Reshaping a minibinder against Falsibacillus GTP cyclohydrolase

A histidine, with a ring that can both pack and share hydrogen bonds, sits partway along a helix of our target, GTP cyclohydrolase from Falsibacillus. The surface around it mixes charged and oily side chains from helices, strands and loops. Our binder is a helical protein of 94 residues. All structures and binding outcomes here are computed predictions, and none comes from an experiment.

Target sequence: MLIVDLDFKHPNQEMEQIHEQHLKFLKKYYENKTFMTSGPKLSANGGIIVAGNISRARLEEILKEDPYYQNGFMEFRIIEFSSTLVSSDIGVFFQEEIV

Starting binder: SRREWIVRFIEEAIEAFRHIMKAKDEGFKKISALEAVAQFMLFFELNGLPSELLREIEELFERIFKTRDPEELKRLMERVERVFEEILEEERSQ

Predicted starting complex, target first:
């Protein structure tokens, strides 16, 4: 599994004006299930994305499609880990999609 | 259950939003608020979760986007928090 630690850089009106393009980027990769969950960091300086079933190299390519990255408003680092223990509450989240 | 998971998501979103409301840097506060609201609306869209209250959230989002007044931003964010709580109540009563 991969964790993306996002930091906002130089937030200003230009960044605000491209947020809709950023949301279209997020929607694309939620719809194809590349992104599992994301949200703002409670320090209010960026966000976290959790991605699975993807290589680090491919995720880097994907994150560079983000309009925030392309316009210099965001930087990221990727943390790889092995998910060997999973809460049953997370399992409940995915149960309705059982094939 | 899926309903329990949806309720938990909304509870977590409210808690995150409360932390953002306390941010000291106005630029980071505003962008983080816009992102949090947008991701909340996207969660509802991706999971097929309609709510009439999302129209109010959309209106508040646009007002937050346009404001340059820190006191107005504070009032708008407080209003978003209340509407999130109303959506939470709506989901709990399903």
């Amino acid at each position: 599994m991969l964790i993306v630690d996002l930091d906002f850089k130089h937030p200003n009106q230009e960044m605000e004006q491209i947020h809709e393009q950023h949301l279209k980027f997020l929607k694309k990769y939620y719809e194809n299930k590349t992104f599992m969950t994301s949200g703002p960091k409670l320090s209010a300086n960026g966000g976290i994305i959790v991605a699975g079933n993807i290589s680090r190299a491919r995720l880097e390519e994907i994150l560079k499609e983000d309009p925030y990255y392309q316009n210099g408003f965001m930087e990221f680092r990727i943390i790889e880990f092995s998910s060997t223990l999973v809460s049953s509450d997370i399992g409940v989240f995915f149960q309705e999609e059982i094939v | 259950s899926r309903r329990e998971w949806i309720v938990r998501f909304i509870e977590e979103a409210i808690e995150a939003f409360r932390h953002i409301m306390k941010a000291k840097d106005e630029g980071f506060k505003k962008i983080s608020a816009l992102e949090a609201v947008a991701q909340f609306m996207l969660f509802f869209e991706l999971n097929g979760l309609p709510s009439e209250l999302l129209r109010e959230i959309e209106e508040l989002f646009e007002r937050i986007f346009k404001t340059r007044d820190p006191e107005e931003l504070k009032r708008l964010m407080e209003r978003v928090e209340r509407v999130f709580e109303e959506i939470l109540e709506e989901e709990r009563s399903q």

Each variant is compared with the parent, the best design so far, and its changes carry forward only if it becomes the new parent. Changes are always in the binder.

Do I31→M and A38→G help predicted binding, hurt it, or leave it alone? They help, and this variant becomes the parent. The starting design has no reliable placement on the target, but now M31, on the binder's second helix, lies against target F8, P11, M15, E16 and Y68, while G38 grazes target H19 and L23. Flexible methionine may fill a hollow while glycine makes room for a close approach, though their effects cannot be separated.

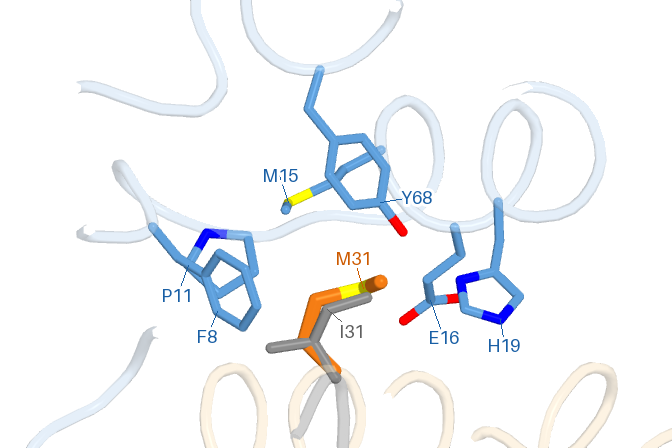
I31→M near target F8, P11, M15 and Y68, with the old side chain gray, the new one orange and target residues blue. The close-ups each come from a single predicted structure, whose polar contacts are dashed; some don't hold up in repeat predictions, and the text doesn't count them.

Is predicted binding lower or higher after A16→N and L42→Y? Far lower. In the parent, binder A16 only brushes target P40 and L42, while the binder's own L42 rests on target L26 and K27. The variant has no dependable bound arrangement. Tyrosine may be too bulky here, or asparagine too polar for its oily neighbors.

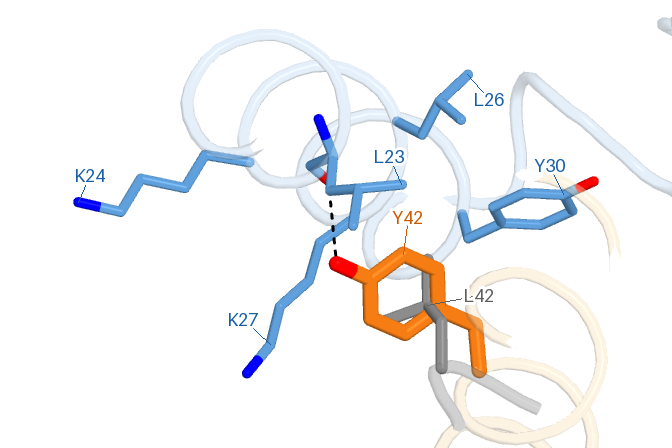
Binder L42→Y beside target L23, L26, K27 and Y30.

What do K30→L and A36→L do to predicted affinity? Nothing meaningful. Binder position 30 gives up its salt bridge to target E16, while L36 presses against target P40, which alanine hardly reached. The binder also shifts and trades several other contacts, so the gains may offset the losses.

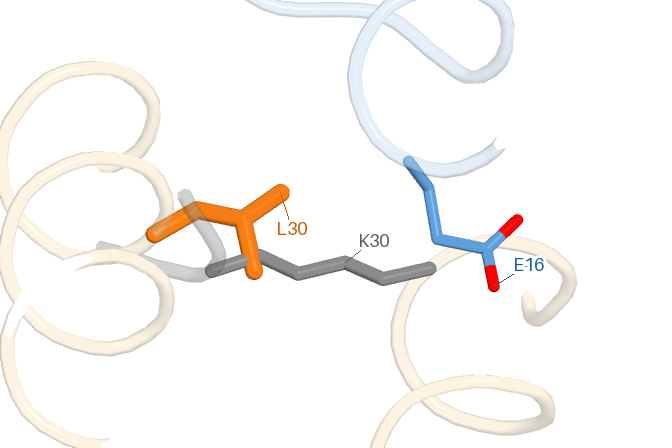
K30→L beside target E16.

How would you rate L34→Q and L46→Q: helpful, harmful or neutral? Very harmful to predicted binding. Parent L34 lies against target E16 and H19, with a backbone hydrogen bond to that histidine, and L46 covers target Y30. With two glutamines, no convincing complex forms in the model, suggesting that at least one position needs a nonpolar side chain.

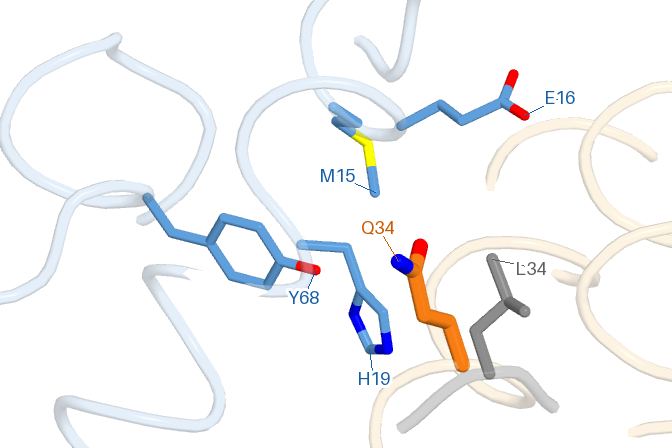
L34→Q among target M15, E16, H19 and Y68.

Is modelled binding weaker or stronger with I20→K and F28→W? Neither; it is essentially the same. On the binder's first helix, K20 trades contact with target P40 for packing on target L42 and hydrogen bonds to the backbone of K41 and A44. W28 keeps target F8, P11 and N45 and adds K9 and H10. Elsewhere, binder E35 and Q39 lose hydrogen bonds to target H22 and S38, perhaps cancelling these gains.

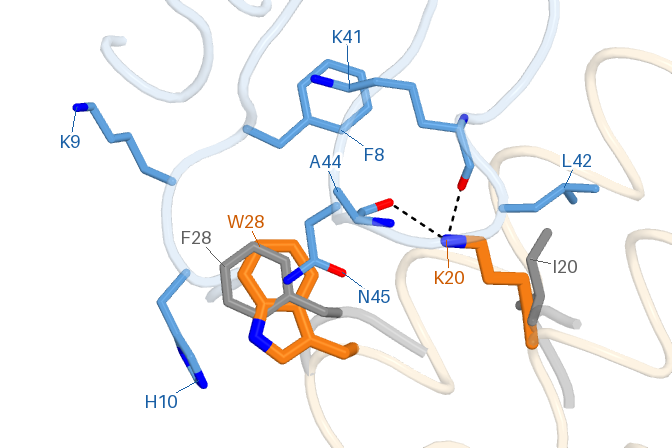
F28→W and I20→K with target F8, K9, H10, K41, L42 and A44.

What happens to expected affinity with E35→P and Q39→F? It falls sharply, and the binder can no longer be placed with confidence. Parent E35 hydrogen bonds to target H19, H22 and Y68, while Q39 bonds to target S38 and leans on L26. Neither new side chain can make those bonds, and proline probably also distorts the second helix.

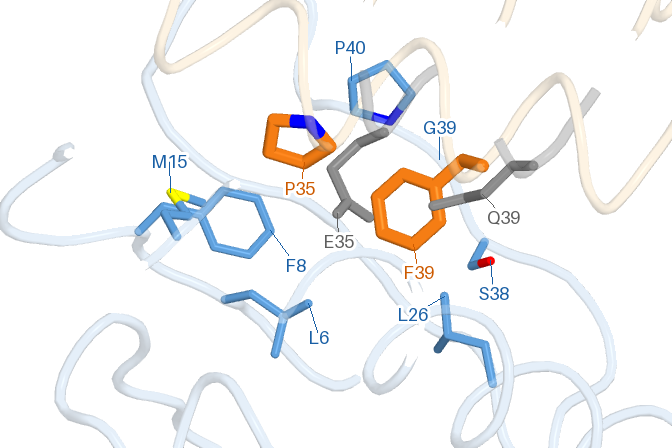
Q39→F and E35→P with target F8, L26, S38, G39 and P40.

Do E35→D and E45→R help, hurt or make no difference? They hurt predicted binding and leave the binder's placement uncertain. Aspartate has less reach toward target H19, H22 and Y68. Arginine replaces a salt bridge partner of target K27 with a like charge, making repulsion plausible, but this pair cannot assign the blame.

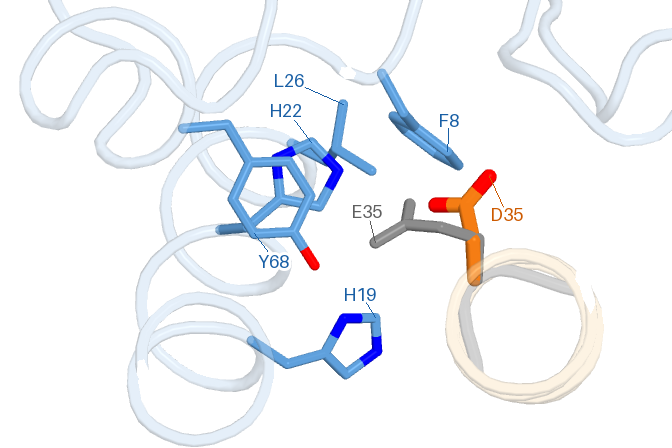
E35→D near target H19, H22 and Y68.

Does predicted binding go down or up after E12→D and F28→N? It stays about level. Binder position 12 has no lasting target contact in either form. N28 keeps target N45 but lets go of F8 and P11, and binder K30 loses its salt bridge. New packing by binder L34 and F65 on target M15 may compensate.

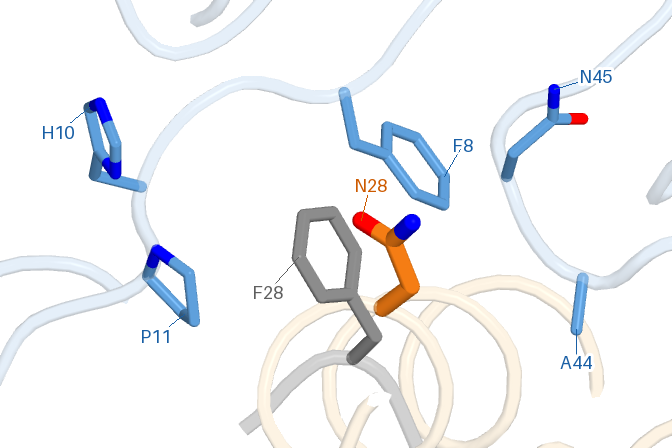
F28→N near target F8, P11 and N45.

What do W5→F and F28→R do to computed affinity? Very little; it holds steady. Neither residue at binder position 5 engages the target steadily. R28 swaps the ring's packing on target F8, P11 and N45 for a hydrogen bond to N45. This loop-facing position seems to accept quite different side chains.

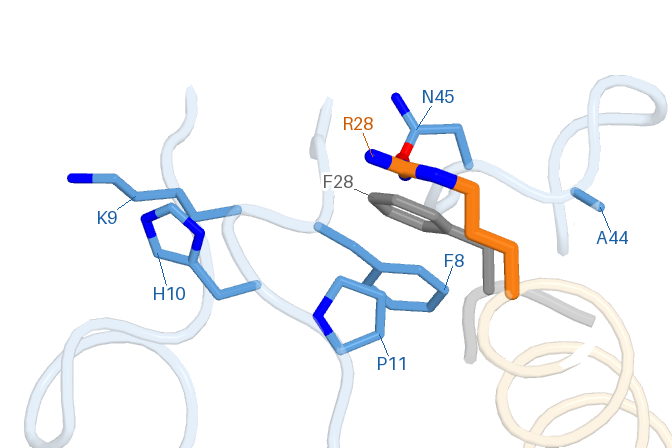
F28→R near target F8, P11 and N45.

Are I6→V and F61→H helpful, harmful or neutral? They help predicted binding greatly, and the variant becomes the parent. On the third helix, H61 keeps phenylalanine's packing against target H19 and adds a hydrogen bond to it. Binder R68 gains a bond to target Q13, while E35 stops packing on target H19. Position 6 makes no steady contact before or after, so the polar ring is the likelier cause, although it is not tested alone.

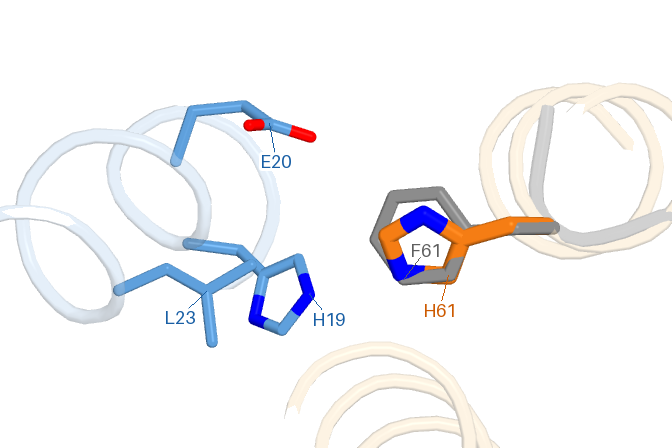
F61→H beside target H19, E20 and L23.

Is expected binding lower or higher with S32→T and L46→V? Lower. Like serine, T32 touches target A44 and hydrogen bonds to its backbone. V46, however, loses leucine's hold on target Y30 and only skims K27 and E31. Valine may be too short, though a cost from threonine's extra methyl group cannot be excluded.

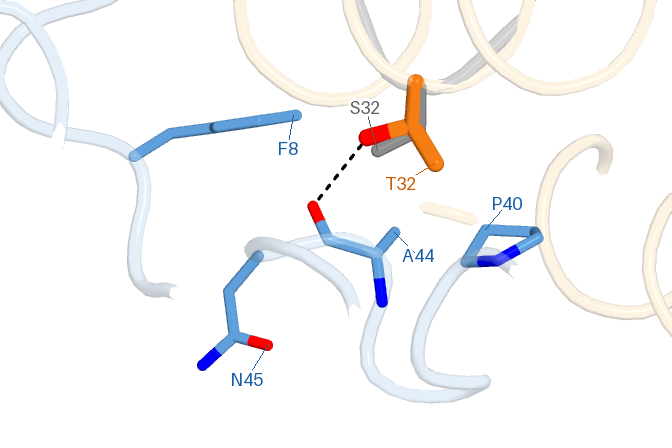
S32→T near target P40, A44 and N45.

How does predicted affinity respond to F28→Y and F65→K? It rises, and both changes pass into a new parent. Y28 keeps target F8, P11 and N45, loses A44, and adds a hydrogen bond to the backbone of F8. K65 stays against target E16 but leaves Q17. A ring bearing a hydroxyl and a positive charge near glutamate could each contribute, even though binder E62 now sits near the like charge of target E20.

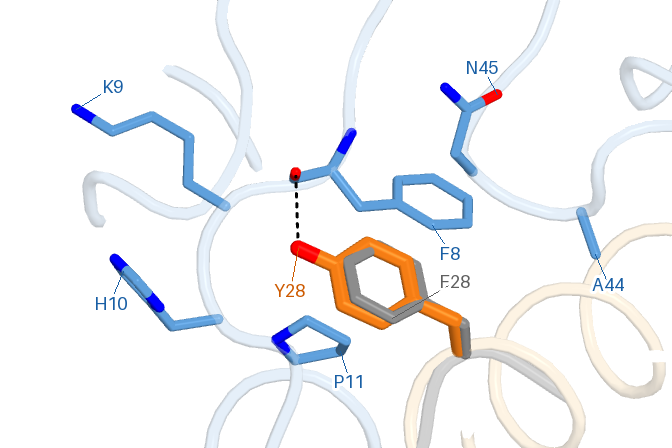
F28→Y near target F8, P11, A44 and N45.

Do Y28→R and E52→P help, hurt or change nothing? They hurt modelled binding. R28 retains the bond to the backbone of target F8 and adds one to N45, but no longer packs on F8, and neither does binder E35. Position 52 has no steady target contact either way, yet proline could disturb the third helix, so either change may be responsible.

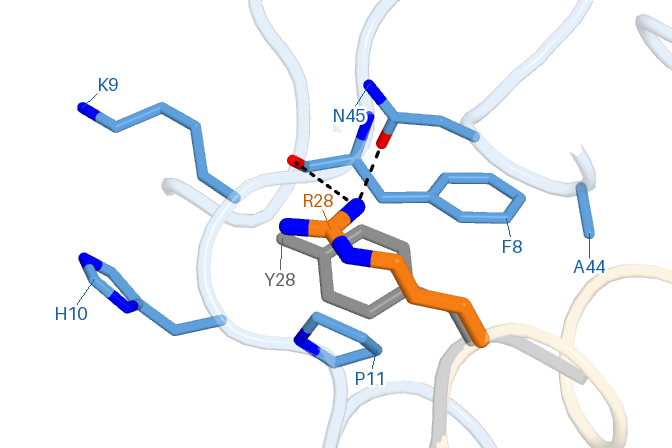
Y28→R near target F8, P11 and N45.

Is computed binding weaker or stronger after Q39→L and R68→E? Weaker. L39 touches target G39 but gives up glutamine's packing on L26 and hydrogen bond to S38. In a binder loop, E68 still bonds to target Q13 as arginine did. The contacts point toward position 39, although the charge reversal may also matter.

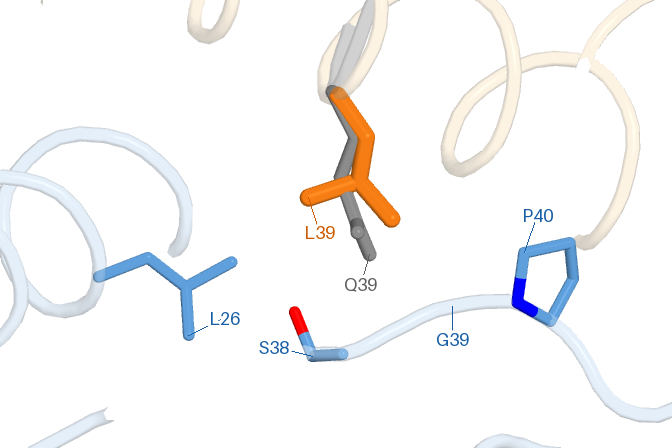
Q39→L near target L26, S38, G39 and P40.

What do I20→P and L34→P do to expected affinity? They lower it drastically, leaving no trustworthy bound structure. Parent I20 rests on target P40, and L34 on target E16 and H19. Proline lacks the backbone hydrogen that a helix relies on, so these changes probably damage the first two helices as well as their contacts.

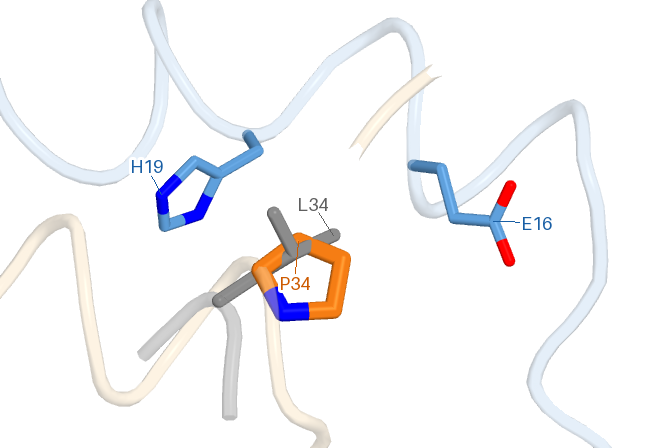
L34→P beside target E16 and H19, with the variant laid onto the parent's pose.

Would you rate E35→D with L46→Y as helpful, harmful or neutral? Harmful, by prediction. D35 still bonds to target H19 and Y68 but loses H22 and F8. Y46 keeps target Y30 and adds E31, while binder L42 moves from target L26 to L23. Either the shorter acid or the bulkier ring could account for the decline.

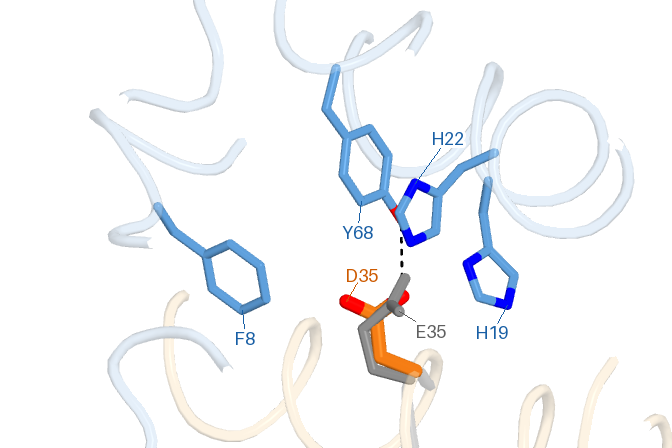
E35→D among target F8, H19, H22 and Y68.

Is predicted binding lower or higher when E35→D comes with R68→N? Neither; it is about the same. D35 again loses target H22 and F8, N68 preserves the bond to target Q13, and binder K65 leaves target E16. Aspartate therefore seems tolerable, which casts suspicion on its earlier companions, E45→R and L46→Y.

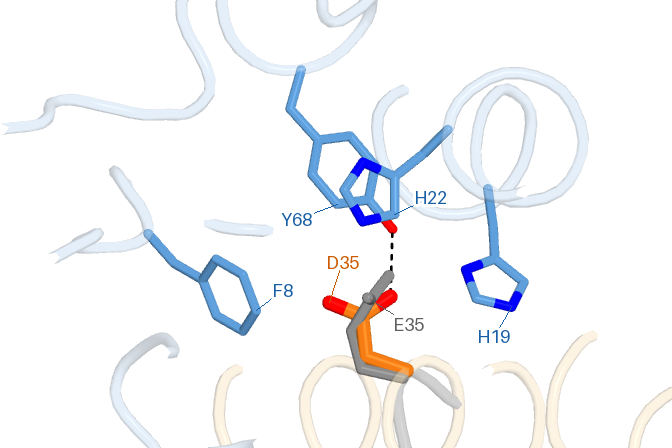
E35→D with target F8, H19, H22 and Y68.

What becomes of modelled affinity with S32→V and E35→Q? It drops steeply. Valine has no hydroxyl to bond to the backbone of target A44, and only brushes that residue and P40. Q35 keeps bonds to target H22 and Y68 but loses the one to H19, along with the negative charge. Binder Q39 also loses its bond to target S38, and L34 and K65 come away from target E16. The missing hydroxyl, the missing charge or both may loosen the fit.

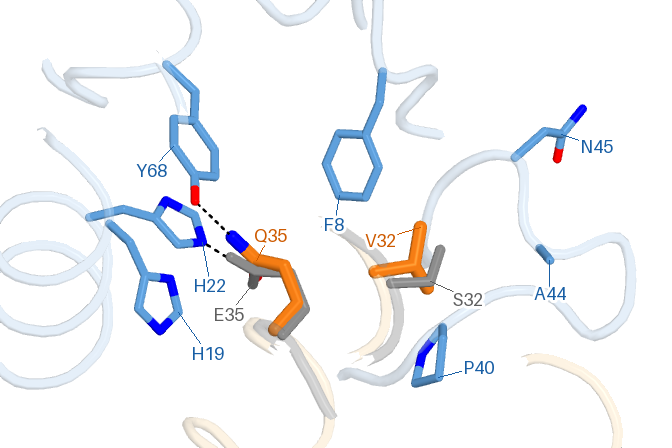
E35→Q and S32→V with target H19, H22, P40, A44 and Y68.

Do L42→V and K65→R help, hurt or come out even? They come out about even in predicted binding, so the parent stays. Binder V42 keeps target K27 and exchanges L26 for L23, while R65 lies on target E16 as lysine did. Binder E35 loses its bonds to target H19 and Y68 but packs on H22, and L46 gains target K27 and E31. The new packing may make up the difference.

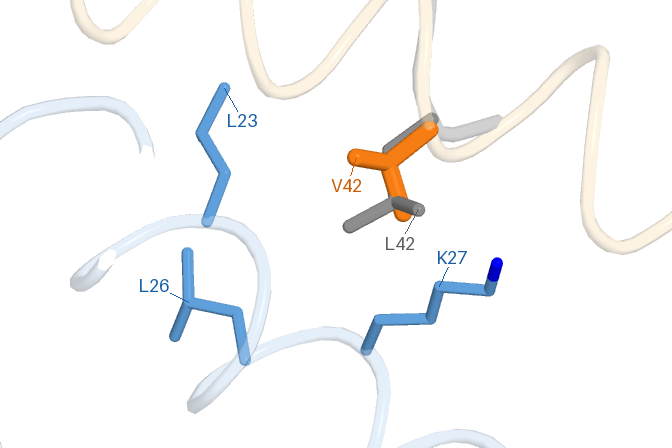
Binder L42→V beside target L23, L26 and K27.

The best design overall carries I6→V, F28→Y, I31→M, A38→G, F61→H and F65→K. It is predicted to bind far better than the start, with a confidently modelled interface.

Final binder: SRREWVVRFIEEAIEAFRHIMKAKDEGYKKMSALEAVGQFMLFFELNGLPSELLREIEELHERIKKTRDPEELKRLMERVERVFEEILEEERSQ

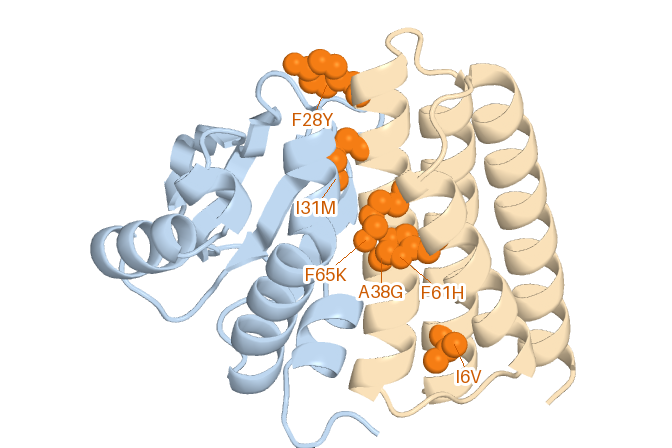
The whole final complex, with the target pale blue, the binder pale orange and side chains that differ from the start as orange spheres.

The predictions favor a binder whose second helix carries most of the interface. Its nonpolar side chains are M31 against target F8, P11 and M15, L34 against target E16 and H19, leucine or valine at 42 near target K27, and L46 on target Y30, with a tiny glycine at 38. Between them belong polar partners: a small hydroxyl at 32 for the backbone of target A44, an acid at 35 facing target H19, H22 and Y68, glutamine at 39 for target S38, and glutamate at 45 for target K27.

Around that helix, the predictions favor histidine at binder position 61 to pack on and bond with target H19, and a positive side chain at 65 beside target E16. Binder position 28 is permissive, though the best design has tyrosine there, and the salt bridge from K30 appears dispensable. Since changes come in pairs, these preferences are inferences. On the same evidence, avoid prolines in the contacting helices, glutamines in place of the packing leucines, bulky rings at 42 or 46, a positive charge at 45, and side chains that cannot hydrogen bond at 32 or 39.